The target was enoyl-CoA hydratase from Paracoccus.

Target sequence: MNRTRAGLMIAVLILAACRFPTDPDHTAQSVEGGTLKVGALTPLETTDRTAVERIAAAFDADLRIIENDPHRLFAMLEEGSVQIVAGNIPEDTPFKSSVALTDPIGDLRLSGETKQRVLAVKQGENAFLIRVNRALARSAHE

Starting nanobody, numbered sequentially along its chain: QVQLQESGGGLVQAGGSLRLSCAASGNIDGDYWSGWYRQAPGKEREFVAAINPDGRTSYADSVKGRFTISRDNAKNTVYLQMNSLKPEDTAVYYCASRFWGYWGQGTQVTVSS

Here is the predicted structure of the unmutated complex.
């Protein structure tokens, strides 16, 4: 008579895991249908701009670009005042230990070298990063 | 490679002034923000000031009103004018560029009480 209780317990655990936000700041939820704030280290080149526009579209969000110096922008990223930092960031950025980096979005030439271009996201916002990388997968092939 | 050379440090009495210079050479394509950081013995490196090619500036709260960052684009040189110096300003001052991935060797500033 109690054939479904074990199945219900497993289903409840799976549903709880899927519904429980793992991100400390709930960035994906806050951006969805709202505003995606992007900190720009430099006026955005086409590759960076196209990438953040695709991300904003994937969240059905308005895009807001905020230009500032690197110190201020990475502080804003840590605070959650911006959700993404963009602008010619190489994958070997010295901020690599302080942020989460997206999958490459294209090439970047710095100091005569070609490097992979990335975006930066706050560490620990893993569900947001997964959604960001999913949106970027279509632009990375272009 | 970009090379950054700091100069202008030294020993100064509290209340005095110093002007630091940072000359950049080499391939500086992609450079946008330039700035100054400092590191006191036993402390982590901390932000001081930054400037972009448009002349926009940013300062740490501890130096606002006393320090002024400026740039001479023709010379690829960034300056830090330090006024009303305090003993807590004693540190090695580093010039930084290119998303803060390039640093000079540093110049010592010592402020005596």
């Amino acid at each position: 008579m109690n054939r479904t209780r074990a199945g219900l317990m497993i289903a409840v655990l799976i549903l709880a895991a899927c519904r429980f936000p793992t991100d400390p700041d709930h960035t994906a939820q806050s951006v969805e249908g709202g505003t995606l704030k992007v900190g720009a280290l430099t006026p955005l080149e086409t590759t960076d701009r196209t990438a953040v526009e695709r991300i904003a579209a994937a969240f059905d969000a308005d895009l807001r670009i905020i230009e500032n110096d690197p110190h201020r922008l990475f502080a804003m990223l840590e605070e959650g005042s911006v959700q993404i930092v963009a602008g010619n960031i190489p994958e070997d950025t010295p901020f690599k230990s302080s942020v989460a980096l997206t999958d490459p979005i294209g090439d970047l030439r710095l100091s005569g070298e070609t490097k992979q271009r990335v975006l930066a996201v706050k560490q620990g916002e893993n569900a947001f990063l997964i959604r960001v990388n999913r949106a970027l997968a279509r632009s990375a092939h272009e | 490679q970009v090379q950054l050379q700091e100069s202008g440090g030294g020993l100064v009495q509290a209340g005095g002034s110093l002007r630091l210079s940072c000359a950049a050479s080499g391939n500086i394509d992609g450079d946008y923000w330039s700035g100054w950081y400092r590191q006191a013995p036993g402390k982590e490196r901390e932000f001081v000031a930054a400037i972009n090619p448009d002349g926009r500036t940013s300062y740490a709260d501890s130096v606002k009103g006393r320090f002024t960052i400026s740039r001479d684009n023709a010379k690829n040189t960034v300056y830090l004018q330090m006024n009303s110096l305090k003993p807590e300003d004693t540190a090695v001052y580093y010039c930084a560029s290119r998303f803060w991935g390039y640093w000079g060797q540093g110049t010592q500033v010592t402020v005596s009480s």

All structures and binding effects described here were predicted by computation, and none was measured.

## Round 1: S58N

The first swap was S58N in CDR2, where serine hydrogen-bonded to target D69. Under this swap, predicted binding was far better. Asparagine kept that bond, added one to target N68 and lay against target R72, suggesting that the longer amide bridged neighbouring polar groups that serine could not span. This variant became the parent.

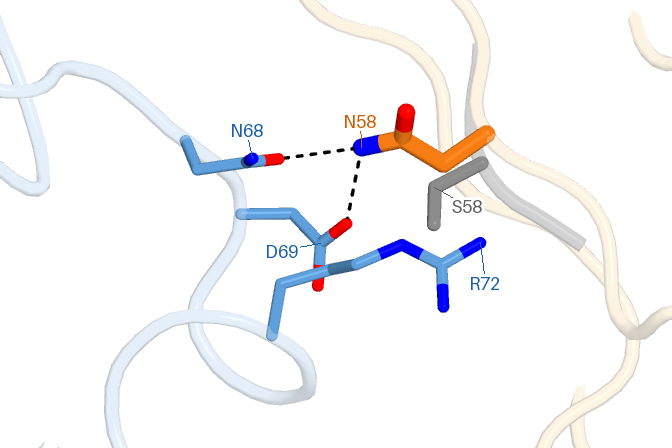
S58N beside target N68, D69 and R72, with the old side chain gray, the new one orange and target residues blue. Throughout, dashed lines are the polar contacts of just the one model drawn; some don't hold up in repeat predictions, and the text doesn't count them.

## Round 2: R56W and R98Q

R56W replaced a CDR2 arginine bonded to the backbone of target E67, and R98Q a CDR3 arginine bonded to target S111. Carrying both, the binder was predicted to attach more firmly. Tryptophan rested against target E67, glutamine preserved the bond to target S111, and binder D29 gained a backbone hydrogen bond to that serine. Either swap may have been responsible, and both were carried forward.

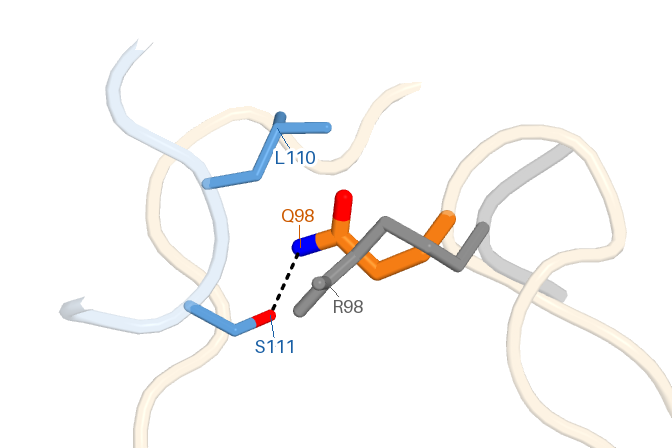
R98Q beside target L110 and S111.

## Round 3: N27V

N27V altered a CDR1 asparagine that nestled against target S111 and made a backbone hydrogen bond to it. Against the parent, the computed outcome was strongly negative for binding. Valine retained the bond but not the packing, and binder D29 lost its backbone pairing. The branched, nonpolar side chain probably fitted this target loop poorly, and the parent was kept.

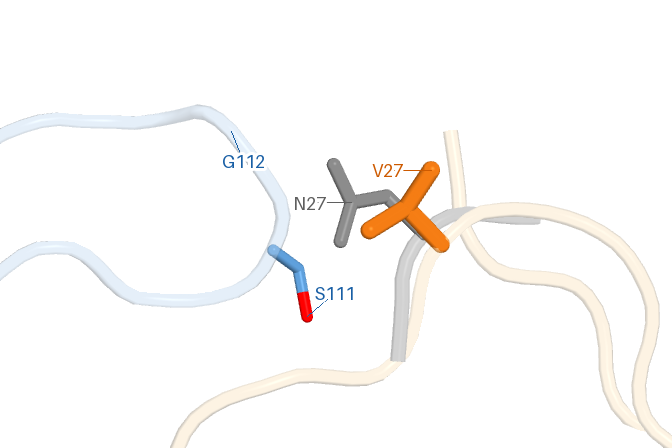
N27V beside target S111 and G112.

## Round 4: Y32R, N58D and Q98G

Y32R replaced a CDR1 ring lying against target T42 and P43, N58D the amide bonded to target N68 and D69, and Q98G a partner of target S111. Under these swaps, modelled binding was far worse, and the parent stood. No reliable pose emerged. Placing a negative charge beside target D69 may have contributed, but that change was not isolated.

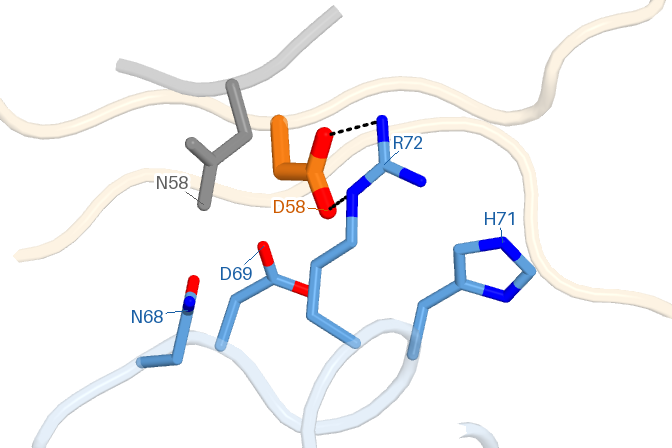
N58D with target N68, D69, H71 and R72.

## Round 5: N27P, Y59E and Y102L

N27P changed the asparagine beside target S111, Y59E a CDR2 residue with a backbone bond to target R72, and Y102L a CDR3 residue that grazed target S111 and E113. With all three, the binder was expected to attach much less firmly, so none was kept. Proline only brushed target S111, the other new residues made no lasting contact, and binder D29 came unpaired. Proline's rigid backbone may have distorted CDR1.

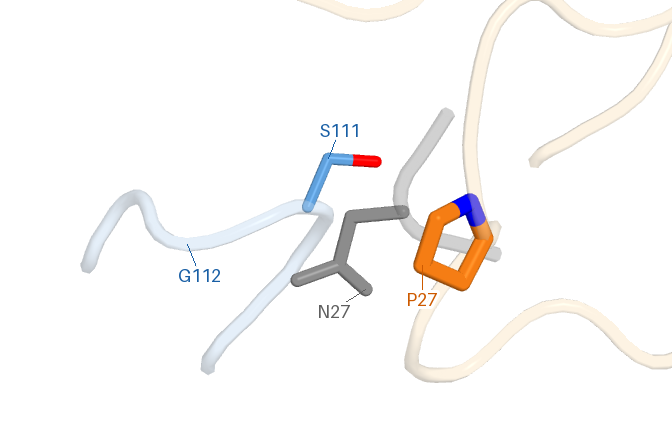
N27P beside target S111 and G112.

## Round 6: D29V and F99A

D29V changed the CDR1 residue paired with the backbone of target S111, while F99A removed a CDR3 ring touching target L41, T42 and N88. The computed effect on binding was sharply negative, leaving the parent in place. The variant could not be placed confidently, so contacts offered no explanation, although alanine might have left a cavity.

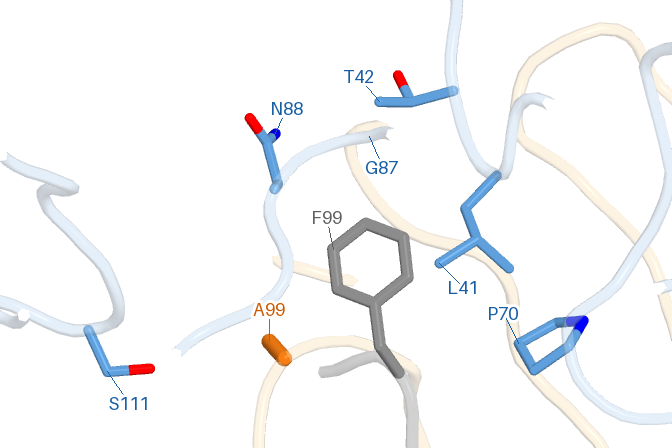
F99A, laid onto the parent's pose, with target L41, T42, P70, G87, N88 and S111.

## Round 7: N27Y and F99L

N27Y enlarged the residue beside target S111, and F99L put an aliphatic chain in place of the ring against target L41, T42 and N88. Under this pair, predicted binding was much worse, and the parent remained. Leucine met target L110 instead. Tyrosine kept only the backbone bond to target S111, while binder D29 and Q98 lost their bonds to it, a plausible cause of the decline.

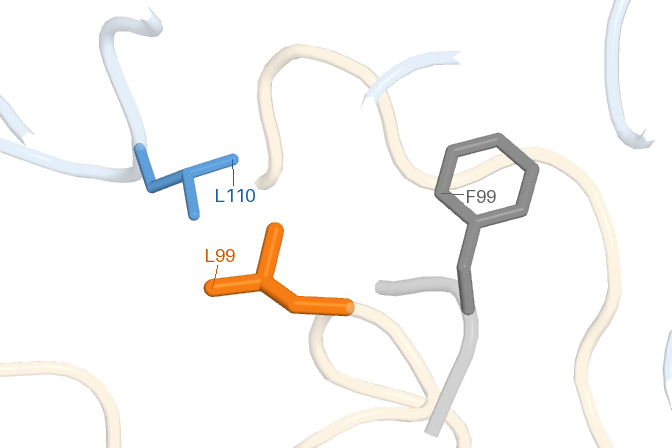
F99L near target L110, with the parent laid onto the new pose.

## Round 8: N27Y and Y102D

N27Y, again beside target S111, came with Y102D, at a tyrosine that skimmed target S111 and E113. Carrying these, the binder was predicted to hold far less firmly, and both were dropped. Neither new residue engaged the target steadily, and binder D29 and Q98 again let go of target S111. The recurrence suggested that tyrosine was too bulky at position 27, though it was never tried alone.

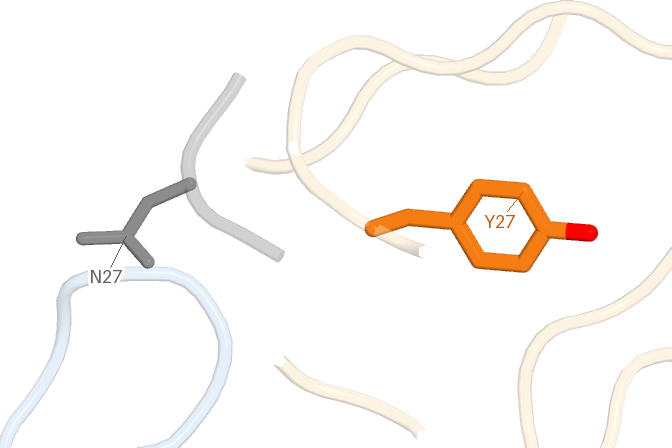
N27Y, with the parent laid onto the new pose and no target residue close enough to draw.

## Round 9: G101K

G101K added a long, positively charged side chain in CDR3, where glycine scarcely reached target P94. Relative to the parent, the computed outcome was strongly negative for binding, and the variant was set aside. Lysine formed a salt bridge with target D92 but approached the like charge of target K115. The pose shifted, binder Y32 left target T42 and P43, and binder D29 lost its pairing. These losses apparently outweighed the bridge.

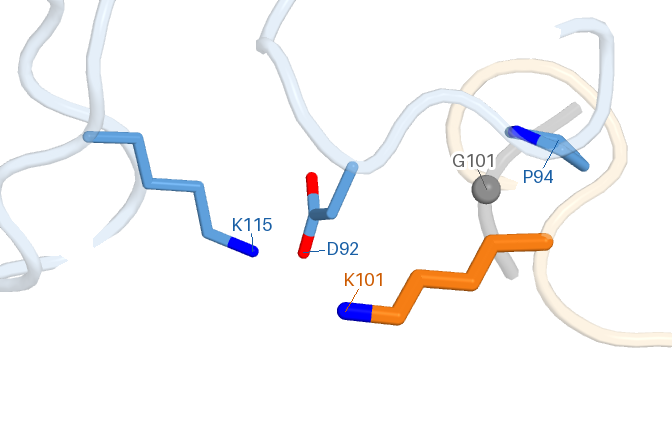
G101K among target D92, P94 and K115.

## Round 10: D31G, F99E and G101K

G101K, near target P94, was now combined with D31G, at a CDR1 position without stable contact, and F99E, at the ring touching target L41, T42 and N88. Under these swaps, predicted binding was better, and all three entered the parent.

Lysine again bridged to target D92 near K115, but also lay along target P94, and binder Y32 and D29 kept their contacts. Glutamate touched target P70, while glycine stayed unengaged. Since G101K alone had been harmful, one or both companions presumably accommodated it, perhaps by freeing space or relaxing CDR1.

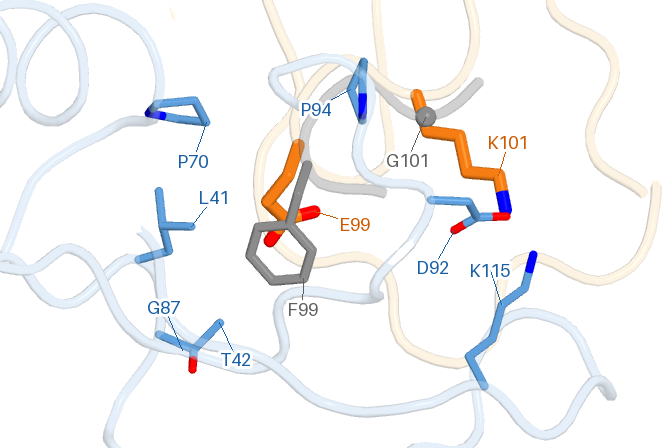
F99E and G101K with target L41, T42, P70, G87, D92, P94 and K115.

## Round 11: Y32S, W33M and K101W

Y32S removed the ring against target T42 and P43, and K101W the lysine bridging to target D92. W33M replaced a CDR1 tryptophan that covered target N68, D69 and P70 and hydrogen-bonded to the backbone of target L41 and N68. So altered, the binder was expected to attach far less firmly, and the parent was retained. Without a dependable pose, the loss could not be traced to any one site.

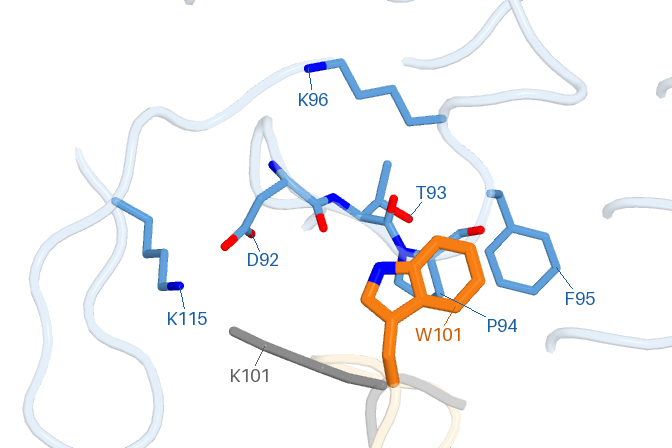
K101W, laid onto the parent's pose, with target D92 to K96 and K115.

## Round 12: Y32T and W33F

Y32T and W33F shrank the same CDR1 aromatics, which faced target L41 to P43 and N68 to P70. The computed result was heavily negative for binding, and neither was adopted. The pose was again uncertain. Phenylalanine lacks tryptophan's breadth and hydrogen-bond donor, which may have mattered, as may the missing ring at position 32.

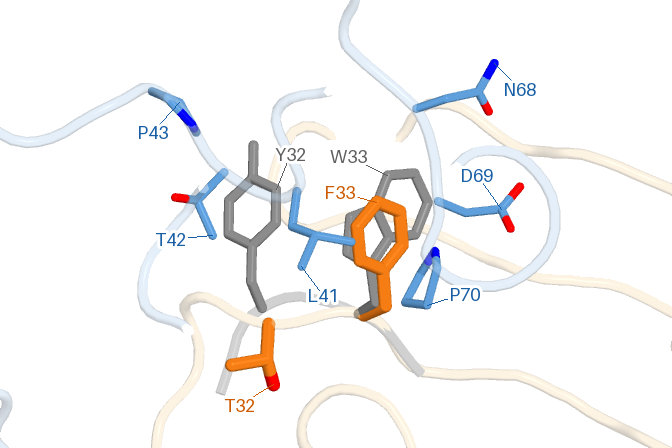
W33F and Y32T, laid onto the parent's pose, with target L41 to P43 and N68 to P70.

## Round 13: N27D, D29R and Y32N

N27D and D29R changed the CDR1 partners of target S111, and Y32N the ring on target T42 and P43. Under this combination, modelled binding was far worse, so the parent stayed. Aspartate kept its hold on target S111 and added target G112. Arginine preserved the backbone pairing but neared target R109, and asparagine bonded to the backbone of target L41 while leaving P43. Binder Q98 also lost its bond. Charge repulsion and lost aromatic packing may have outweighed the gains.

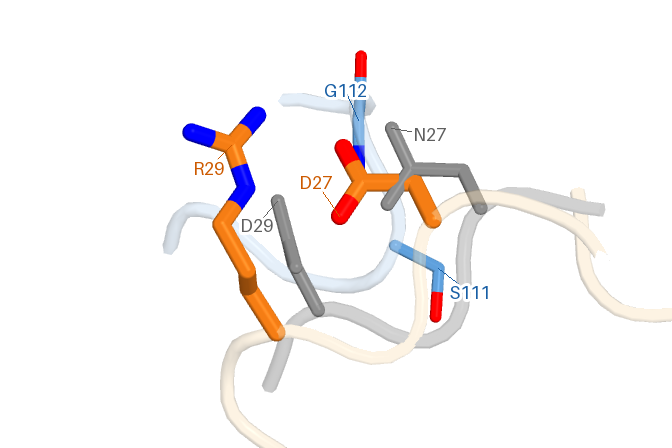
N27D and D29R beside target S111 and G112.

## Round 14: Y32W

Y32W enlarged the ring resting on target T42 and P43. Carrying it, the binder was predicted to attach about as firmly as before, and the parent kept tyrosine. Tryptophan touched the same residues, suggesting that either ring covered this patch adequately.

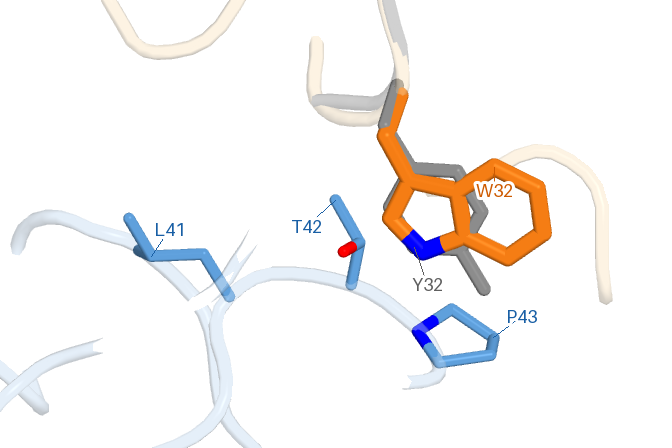
Y32W beside target L41, T42 and P43.

## Round 15: W56R, N58S and E99F

W56R, N58S and E99F restored starting residues where the parent touched, respectively, target E67 and N68, N68 and D69, and P70. The computed outcome was strongly negative for binding, and the reversions were discarded. No trustworthy pose explained this, but it was consistent with the value of binder N58 in round 1 and the poor showing of binder K101 alongside F99 in round 9.

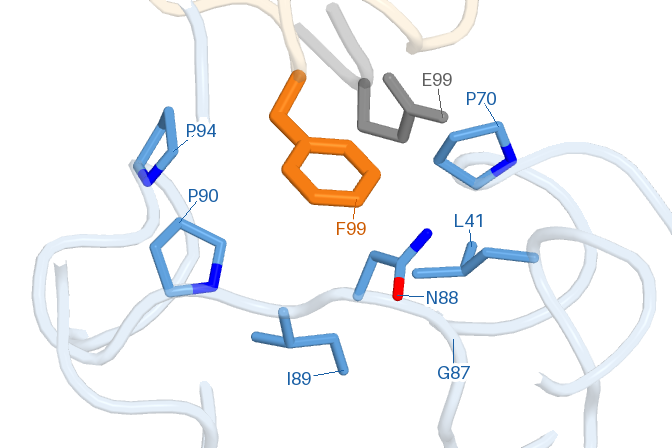
E99F with target L41, P70, G87 to P90 and P94.

## Round 16: N27Q, D29S and Q98N

N27Q, D29S and Q98N each altered a residue bonded to target S111, the last of which also touched target L110. Under these swaps, predicted binding was worse, and the parent was unchanged. Glutamine kept only the backbone bond, and the other two lost steady contact. Polarity alone seemed insufficient here, with side-chain length probably mattering too.

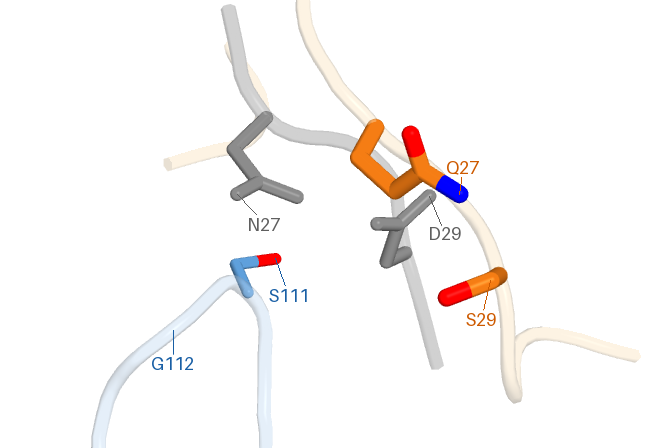
N27Q and D29S beside target S111 and G112.

## Design and target preferences

The best design carried D31G, R56W, S58N, R98Q, F99E and G101K. It had a confidently modelled interface and was predicted to bind far better than the starting nanobody.

Final sequence: QVQLQESGGGLVQAGGSLRLSCAASGNIDGGYWSGWYRQAPGKEREFVAAINPDGWTNYADSVKGRFTISRDNAKNTVYLQMNSLKPEDTAVYYCASQEWKYWGQGTQVTVSS

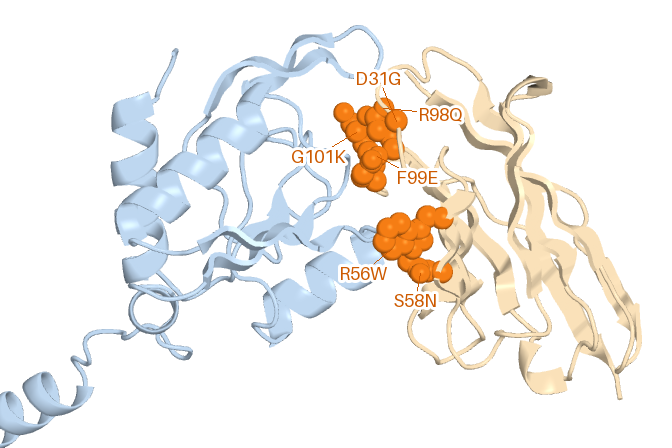
The final complex, with the target pale blue, the binder pale orange and side chains that differ from the start as orange spheres.

Along target E67 to H71, the predictions favored asparagine at binder position 58, the clearest individual gain, with tryptophans at 33 and 56 and framework Y37 and F47 against target H71. Target T42 and P43 suited a large aromatic, tyrosine or tryptophan, at binder position 32. Around target S111, the preferred arrangement was binder N27 and Q98 with backbone pairing from D29. In CDR3, binder W100 covered target P70 and F95, while a lysine at 101 reaching target D92 was favored only in company with D31G and F99E.

The predictions disfavored designs that replaced binder N27, shrank the aromatics at 32 and 33, or gained a salt bridge at the expense of established CDR1 contacts. Much of this evidence came from combined swaps, so it supported these arrangements more firmly than each residue within them.